Student: What are the two sequences?

Tutor: The target, a VapC family PIN domain ribonuclease from Burkholderiales: MVADSGPLLALFNSADHWHLRVLGWLQANAQATLLTTWPVLTEVCALLTRRVGNAAALDFLRWGQRGGFTLDAPTPQALPDALAQVLQISERFHDLPFDLADASVAQAAARLGLRHGWALRHVLRDGWLS

The starting nanobody, numbered sequentially rather than by an antibody scheme: EVQLVESGGGLVQAGDSLRLSCTASGRTRYVFIMAWFRQAPGKEREFVSVIYTLTHRTDYADSVRGRFSISADSAKNTVYLQMNSLKPEDTAVYYCAVVLTADDGEDEYRKNVKHWGQGTQVTVSS

A model of the two together, with the target as the first chain:
Amino acid sequence: MVADSGPLLALFNSADHWHLRVLGWLQANAQATLLTTWPVLTEVCALLTRRVGNAAALDFLRWGQRGGFTLDAPTPQALPDALAQVLQISERFHDLPFDLADASVAQAAARLGLRHGWALRHVLRDGWLS
Amino acid sequence: EVQLVESGGGLVQAGDSLRLSCTASGRTRYVFIMAWFRQAPGKEREFVSVIYTLTHRTDYADSVRGRFSISADSAKNTVYLQMNSLKPEDTAVYYCAVVLTADDGEDEYRKNVKHWGQGTQVTVSS
């Protein structure tokens, strides 16, 4: 599944309201394979640095290096189409708080035939609320 | 599918230090909460310490707080328990554990252990 910024931020901030719930969800769903995008990495690292500190952003990157997630990276041949698709999606949702990270997740999910993004609503729907 | 191997146990004198290790193998990608428990003869398994490996948050049972220290090397899938100022009362089999829980607390950790190690004996003589 393609991971957006919300769940990834929650994992690396113990003060986040969703921290334990997202962490518990991943532990219970060990077969889940997380794919994310460079725009999401940029956003998560920036927000972790601001909200928690640079050490949390580095811990997130180290986790990815250990296989916590993989990165979607278009080949050079596919890059013009990926950029055009990101732009088309962004134009469709220009009236919403729909940023580059959101567009990159939507583009990756559509291109790979995957469900749209791993979001906190999956955690809620799967009954991790008690 | 997760296997836990403890090492570092042994016989020591009161006041000595000992360091336990636990290495996780298998499907370890989403192993985020690791703990140490111990069981003395004739007693129930009791909580010793826990670490949240993504944030480095730790907690300890009151009986070991200030004497024991838990740490992790995530690159090696290994957690450590540094035990200082050992007492005869610390004599037990020490178990490494992988915990799956959405809540804190010694009872919640114990109830939600998904994988136990085989255990390593620690004996502290007077």

Student: Where is the site?

Tutor: It includes the target's helical Leu11, Phe12, Leu20, Leu23, Leu26, Gln27 and Trp63, and loops around its Ala32 and Gly67. All structures and outcomes here are computed, not measured. Each mutant is compared with the parent, the best design so far.

Student: With lysine in place of the binder's Ile33 and phenylalanine in place of Leu100, does predicted binding go down?

Tutor: Yes, sharply. Ile33 in CDR1 rests on target Leu23, and Leu100 in CDR3 on target Gln27. The mutant has no reliable pose. A charge beside leucine may be costly, but either substitution could be responsible.

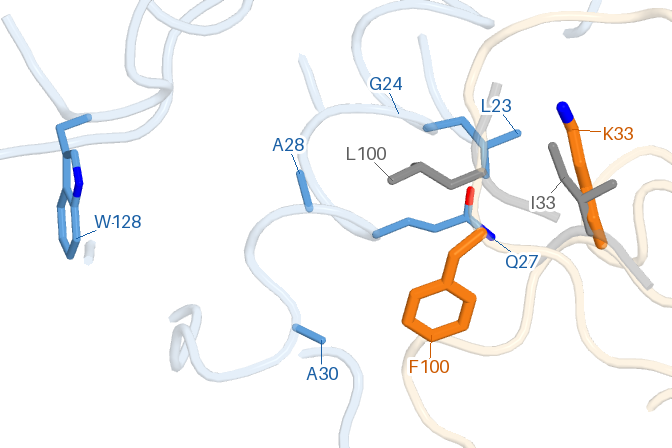
Lysine at 33 and phenylalanine at 100 near target Leu23 and Gln27, with old side chains gray, new ones orange and target residues blue. Here and below, any dashes link polar atoms that lie close in one sampled model; the text follows the consensus of the predictions, so the two can differ.

Student: Up, down or flat: leucine in place of Tyr30 and tyrosine in place of Ala102?

Tutor: Far down, in the prediction. Tyr30 in CDR1 lies against target Leu26, Ala30, Ala32 and Trp63, while Ala102 in CDR3 grazes target Leu20. No convincing pose remains, and the two effects cannot be separated.

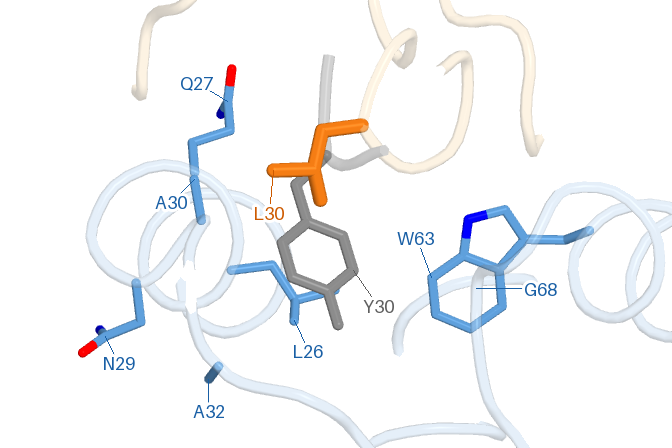
Leucine at 30 near target Leu26, Ala30, Ala32 and Trp63.

Student: Would tyrosine in place of Asp103 bind better or worse?

Tutor: Neither; it is predicted to be about the same. This CDR3 aspartate hardly reaches target Leu20. Tyrosine meets target Arg21, Gly24 and Trp25, with a backbone hydrogen bond to Arg21, yet the extra contacts bring no evident gain.

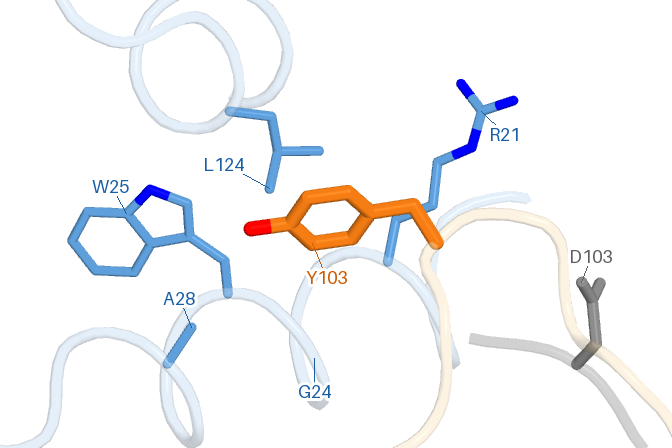
Tyrosine at 103 near target Arg21, Gly24 and Trp25, with the old binder laid onto the new pose.

Student: What is expected from leucine in place of Phe32?

Tutor: Likely comparable binding, so the parent stays. In CDR1, leucine keeps the ring's contacts with target Leu23, Leu26 and Gln27 but loses Trp63. A smaller hydrophobic side chain seems sufficient.

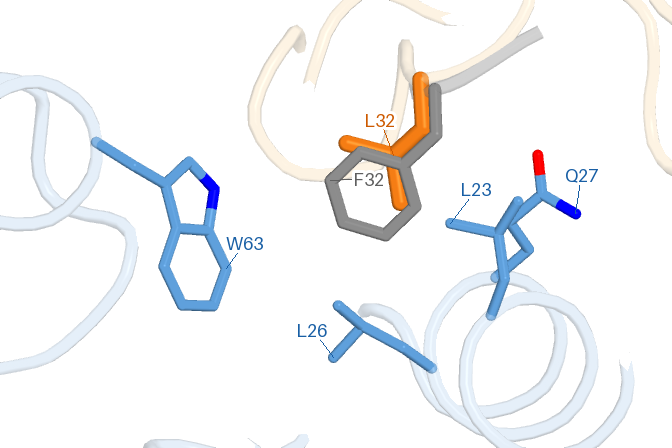
Leucine at 32 with target Leu23, Leu26, Gln27 and Trp63.

Student: With valine in place of Thr101, does predicted binding fall?

Tutor: No, it rises, and this becomes the parent. The CDR3 threonine only brushes target Leu20 and Gln27. Valine settles against target Leu20, Leu23 and Gly24, and gains a backbone hydrogen bond to Gln27. Swapping a hydroxyl for a methyl probably suits this greasy helix face.

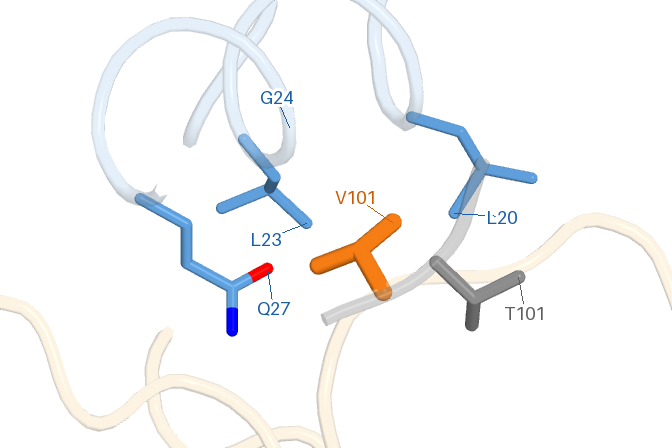
Valine at 101 with target Leu20, Leu23, Gly24 and Gln27.

Student: Up, down or flat: arginine in place of Tyr30?

Tutor: Flat, as modelled. Arginine keeps the contacts with target Leu26 and Ala30 and the hydrogen bond to Ala32's backbone. It loses Trp63 but bonds to Leu26's backbone, perhaps an even trade.

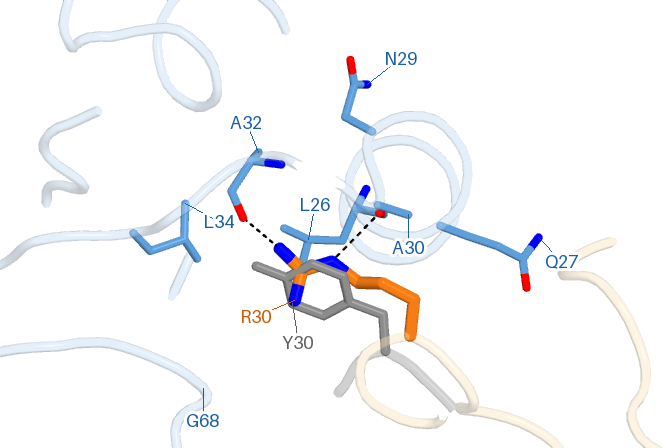
Arginine at 30 near target Leu26, Ala30 and Ala32.

Student: Would lysine in place of Arg29 do better or worse?

Tutor: About the same, computationally. This CDR1 arginine touches target Thr33 and hydrogen-bonds to Gly67's backbone. Lysine merely skims target Ala32 and Gly67, and binder Tyr30 loses target Trp63. Those contacts appear dispensable here.

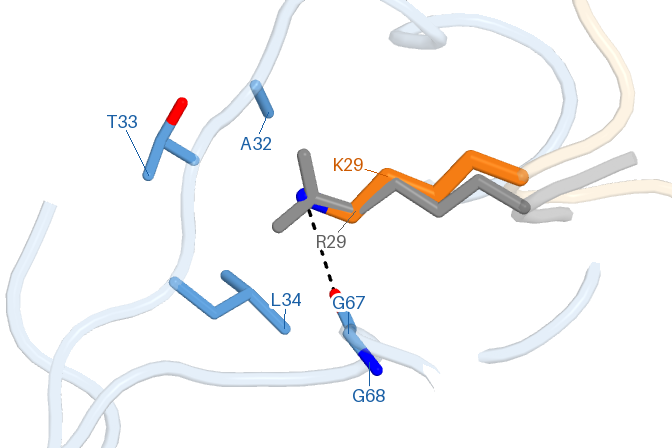
Lysine at 29 near target Ala32, Thr33 and Gly67.

Student: What is expected from serine in place of His56?

Tutor: Likely weaker binding. His56 in CDR2 only just reaches target Asp59, and serine makes no lasting contact. So faint a contact does not readily explain the decline.

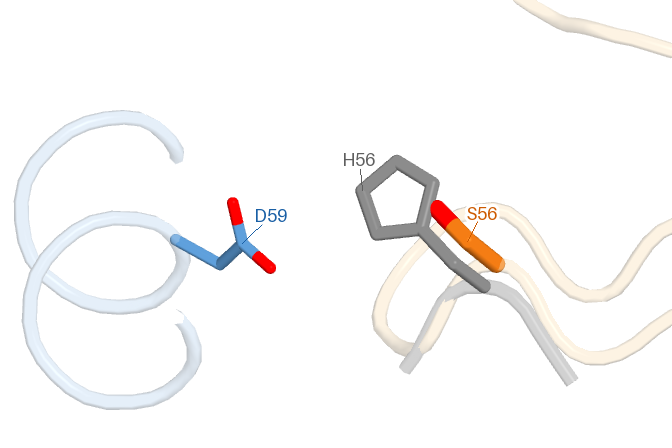
Serine at 56 with target Asp59.

Student: With valine in place of Phe32 and lysine in place of Tyr52, does predicted binding drop?

Tutor: Yes, steeply. Phe32 covers target Leu23, Leu26 and Gln27, and Tyr52 in CDR2 grazes target Leu20 and Leu23. The mutant finds no dependable pose. Valine may be too short, or lysine unwelcome among leucines.

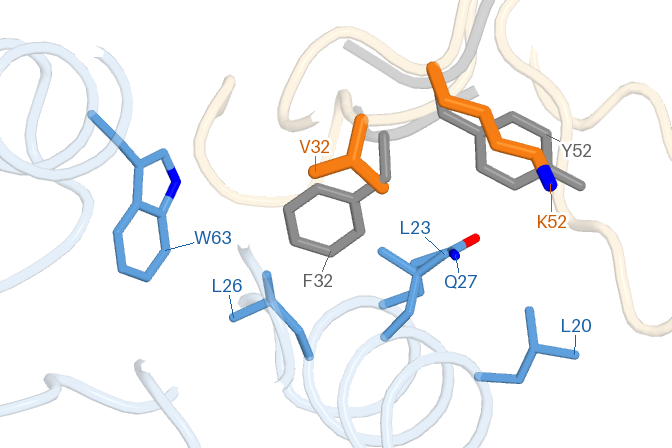
Valine at 32 and lysine at 52 near target Leu20, Leu23, Leu26 and Gln27.

Student: Up, down or flat: leucine in place of Phe32, now alongside Val101?

Tutor: Up, in the prediction, and it becomes the parent. Both side chains touch target Leu23, Leu26 and Gln27. Nearby, binder Tyr30 shifts from target Leu26 and Ala32 to Gln27, and binder Arg29 trades target Gly67 for Ala30. In this parent phenylalanine already lacks the Trp63 contact, which may be why a previously neutral substitution now helps.

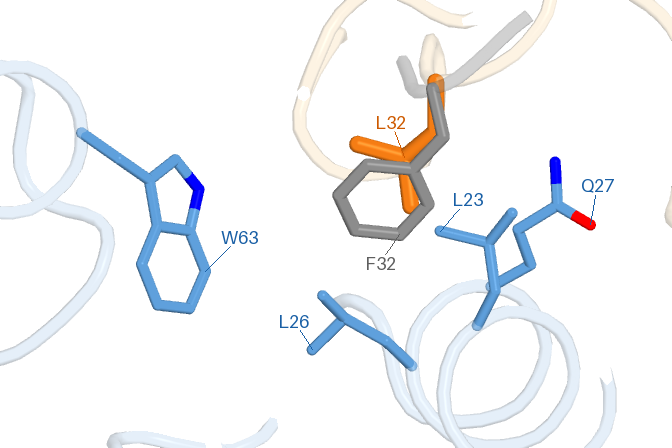
Leucine at 32 beside target Leu23, Leu26, Gln27 and Trp63.

Student: Would valine in place of Tyr52 bind better or worse?

Tutor: Worse, by prediction. Valine still touches target Leu23, but CDR1 rearranges, with binder Arg29 and Tyr30 losing hydrogen bonds to target Ala32 and Gln27 while gaining other contacts. The ring's bulk may help position the loops.

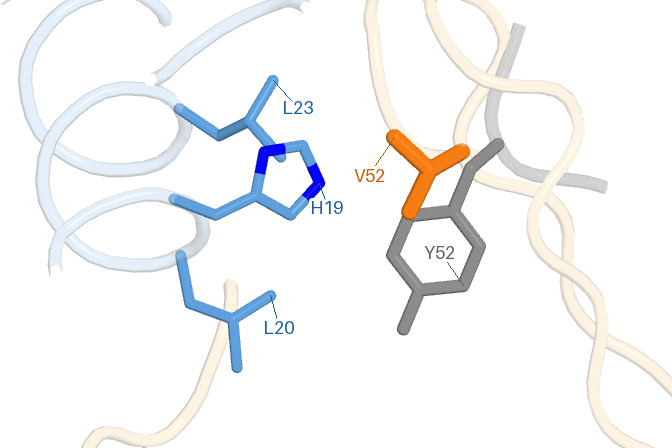
Valine at 52 near target His19, Leu20 and Leu23.

Student: What is expected from threonine in place of Ile33?

Tutor: Likely much weaker binding. Threonine gains a backbone hydrogen bond to target Gln27 but gives up Leu23, and binder Arg29 and Tyr30 shift. The polar bond apparently cannot replace hydrophobic cover on that leucine.

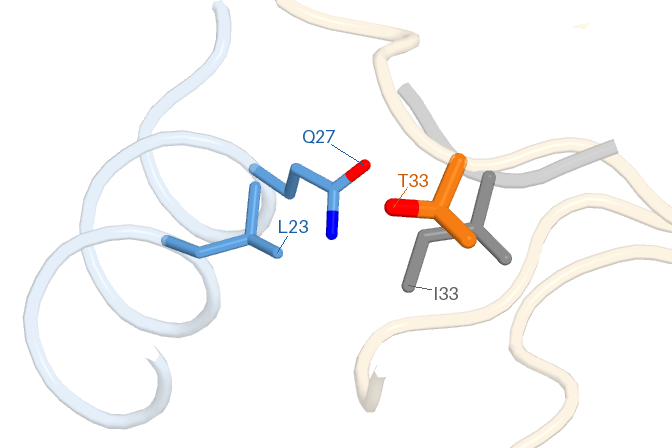
Threonine at 33 with target Leu23 and Gln27.

Student: With glycine in place of Tyr30 and valine in place of Thr55, does predicted binding go down?

Tutor: No, it goes up, and both substitutions enter the parent. Glycine retains only glancing contact with target Gln27 and Ala30. Valine in CDR2 keeps threonine's contact with target Phe12 and adds Ser14 and His19. That wider packing may help, though neither substitution is tested alone.

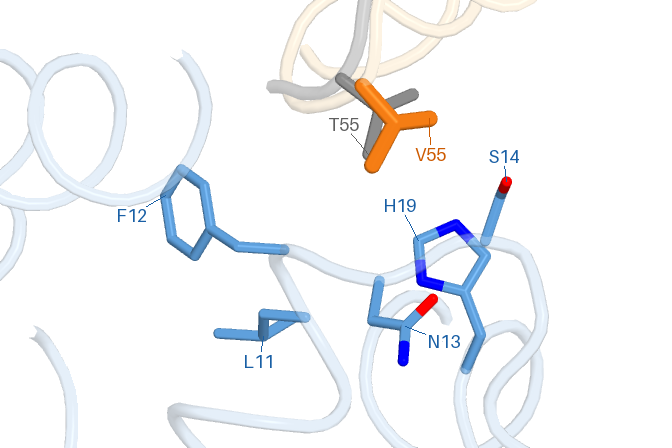
Valine at 55 near target Phe12, Ser14 and His19.

Student: Up, down or flat: arginine in place of Leu100 and glutamate in place of Asp103?

Tutor: Down, as modelled. Arginine scarcely touches target Gln27, where leucine packs, and neither acid at 103 holds a contact. Lost packing is a plausible cause, but it is not isolated.

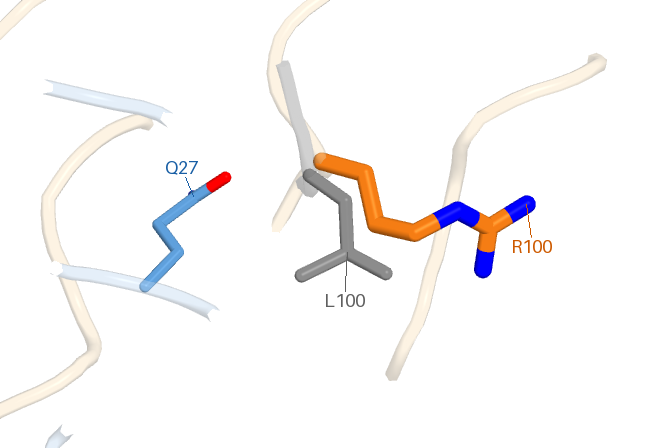
Arginine at 100 with target Gln27.

Student: Would valine in place of Met34, with glutamate in place of Asp103, bind better or worse?

Tutor: Much worse, in the prediction. Neither position holds a target contact before or after. Yet binder Leu32 leaves target Leu23, Leu26 and Gln27, while binder Val31 moves onto Leu23. Met34 may support CDR1 from within, although glutamate could contribute.

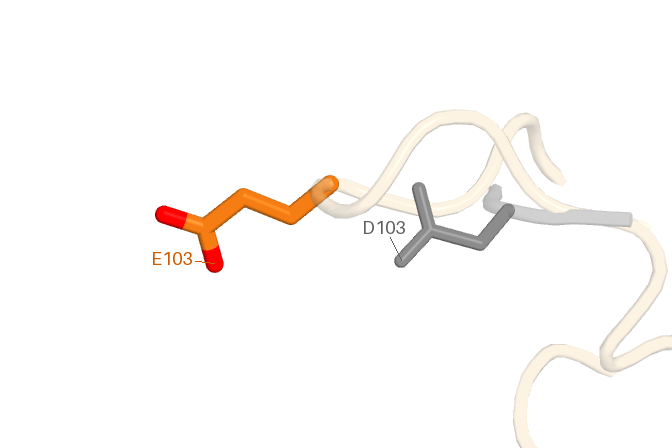
Glutamate at 103, with the old binder laid onto the new pose and no target residue close enough to draw.

Student: What is expected from lysine in place of Tyr52 alone?

Tutor: Likely far weaker binding. Tyrosine rests on target Leu23, and with lysine no credible pose emerges. Charge probably suits this nonpolar patch poorly, which could also explain the earlier result with valine at 32.

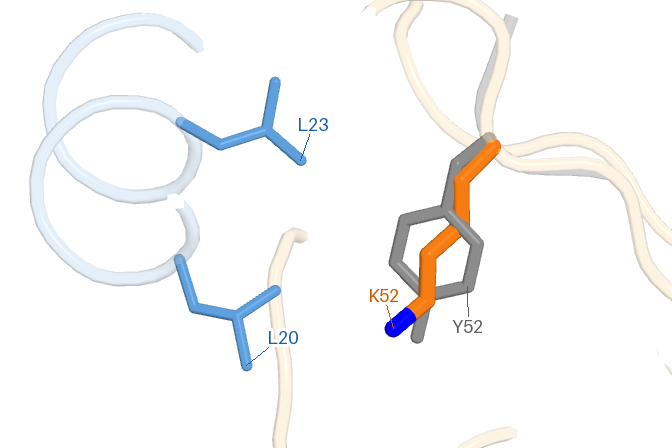
Lysine at 52 near target Leu20 and Leu23, with the mutant laid onto the earlier design's pose.

Student: Which design is best overall?

Tutor: The one carrying Gly30, Leu32, Val55 and Val101. It has a confidently modelled interface and is predicted to bind far better than the start: EVQLVESGGGLVQAGDSLRLSCTASGRTRGVLIMAWFRQAPGKEREFVSVIYTLVHRTDYADSVRGRFSISADSAKNTVYLQMNSLKPEDTAVYYCAVVLVADDGEDEYRKNVKHWGQGTQVTVSS

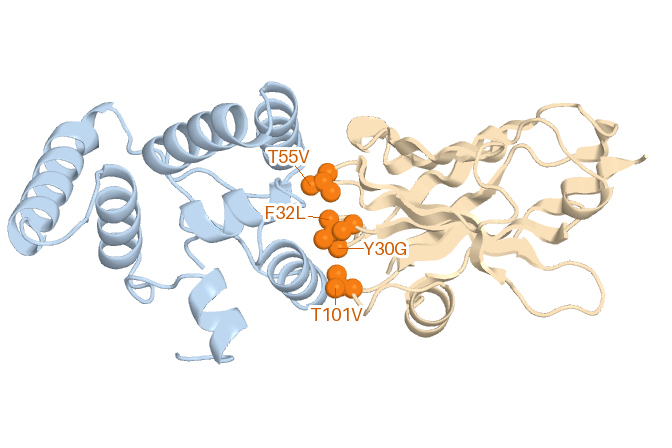
The final complex, with the target pale blue, the binder pale orange and side chains that differ from the start as orange spheres.

Student: What does this target want from a binder?

Tutor: The predictions favor hydrophobic cover around target Leu23, supplied by binder Leu32, Ile33, Val101 and the ring of Tyr52. Binder Leu54 and Val55 add nonpolar packing around target Phe12. Target Gln27 takes packing from binder Leu100 and backbone hydrogen bonds from Val99 and Val101. At the edge, binder Arg29 bonds to the target's backbone, though lysine is tolerated in an earlier parent, and position 30 needs no ring.

The predictions argue against a small polar residue at binder position 33, charge or reduced bulk at 52, and serine at 56. Less certainly, they favor leaving Met34 and Leu100 alone.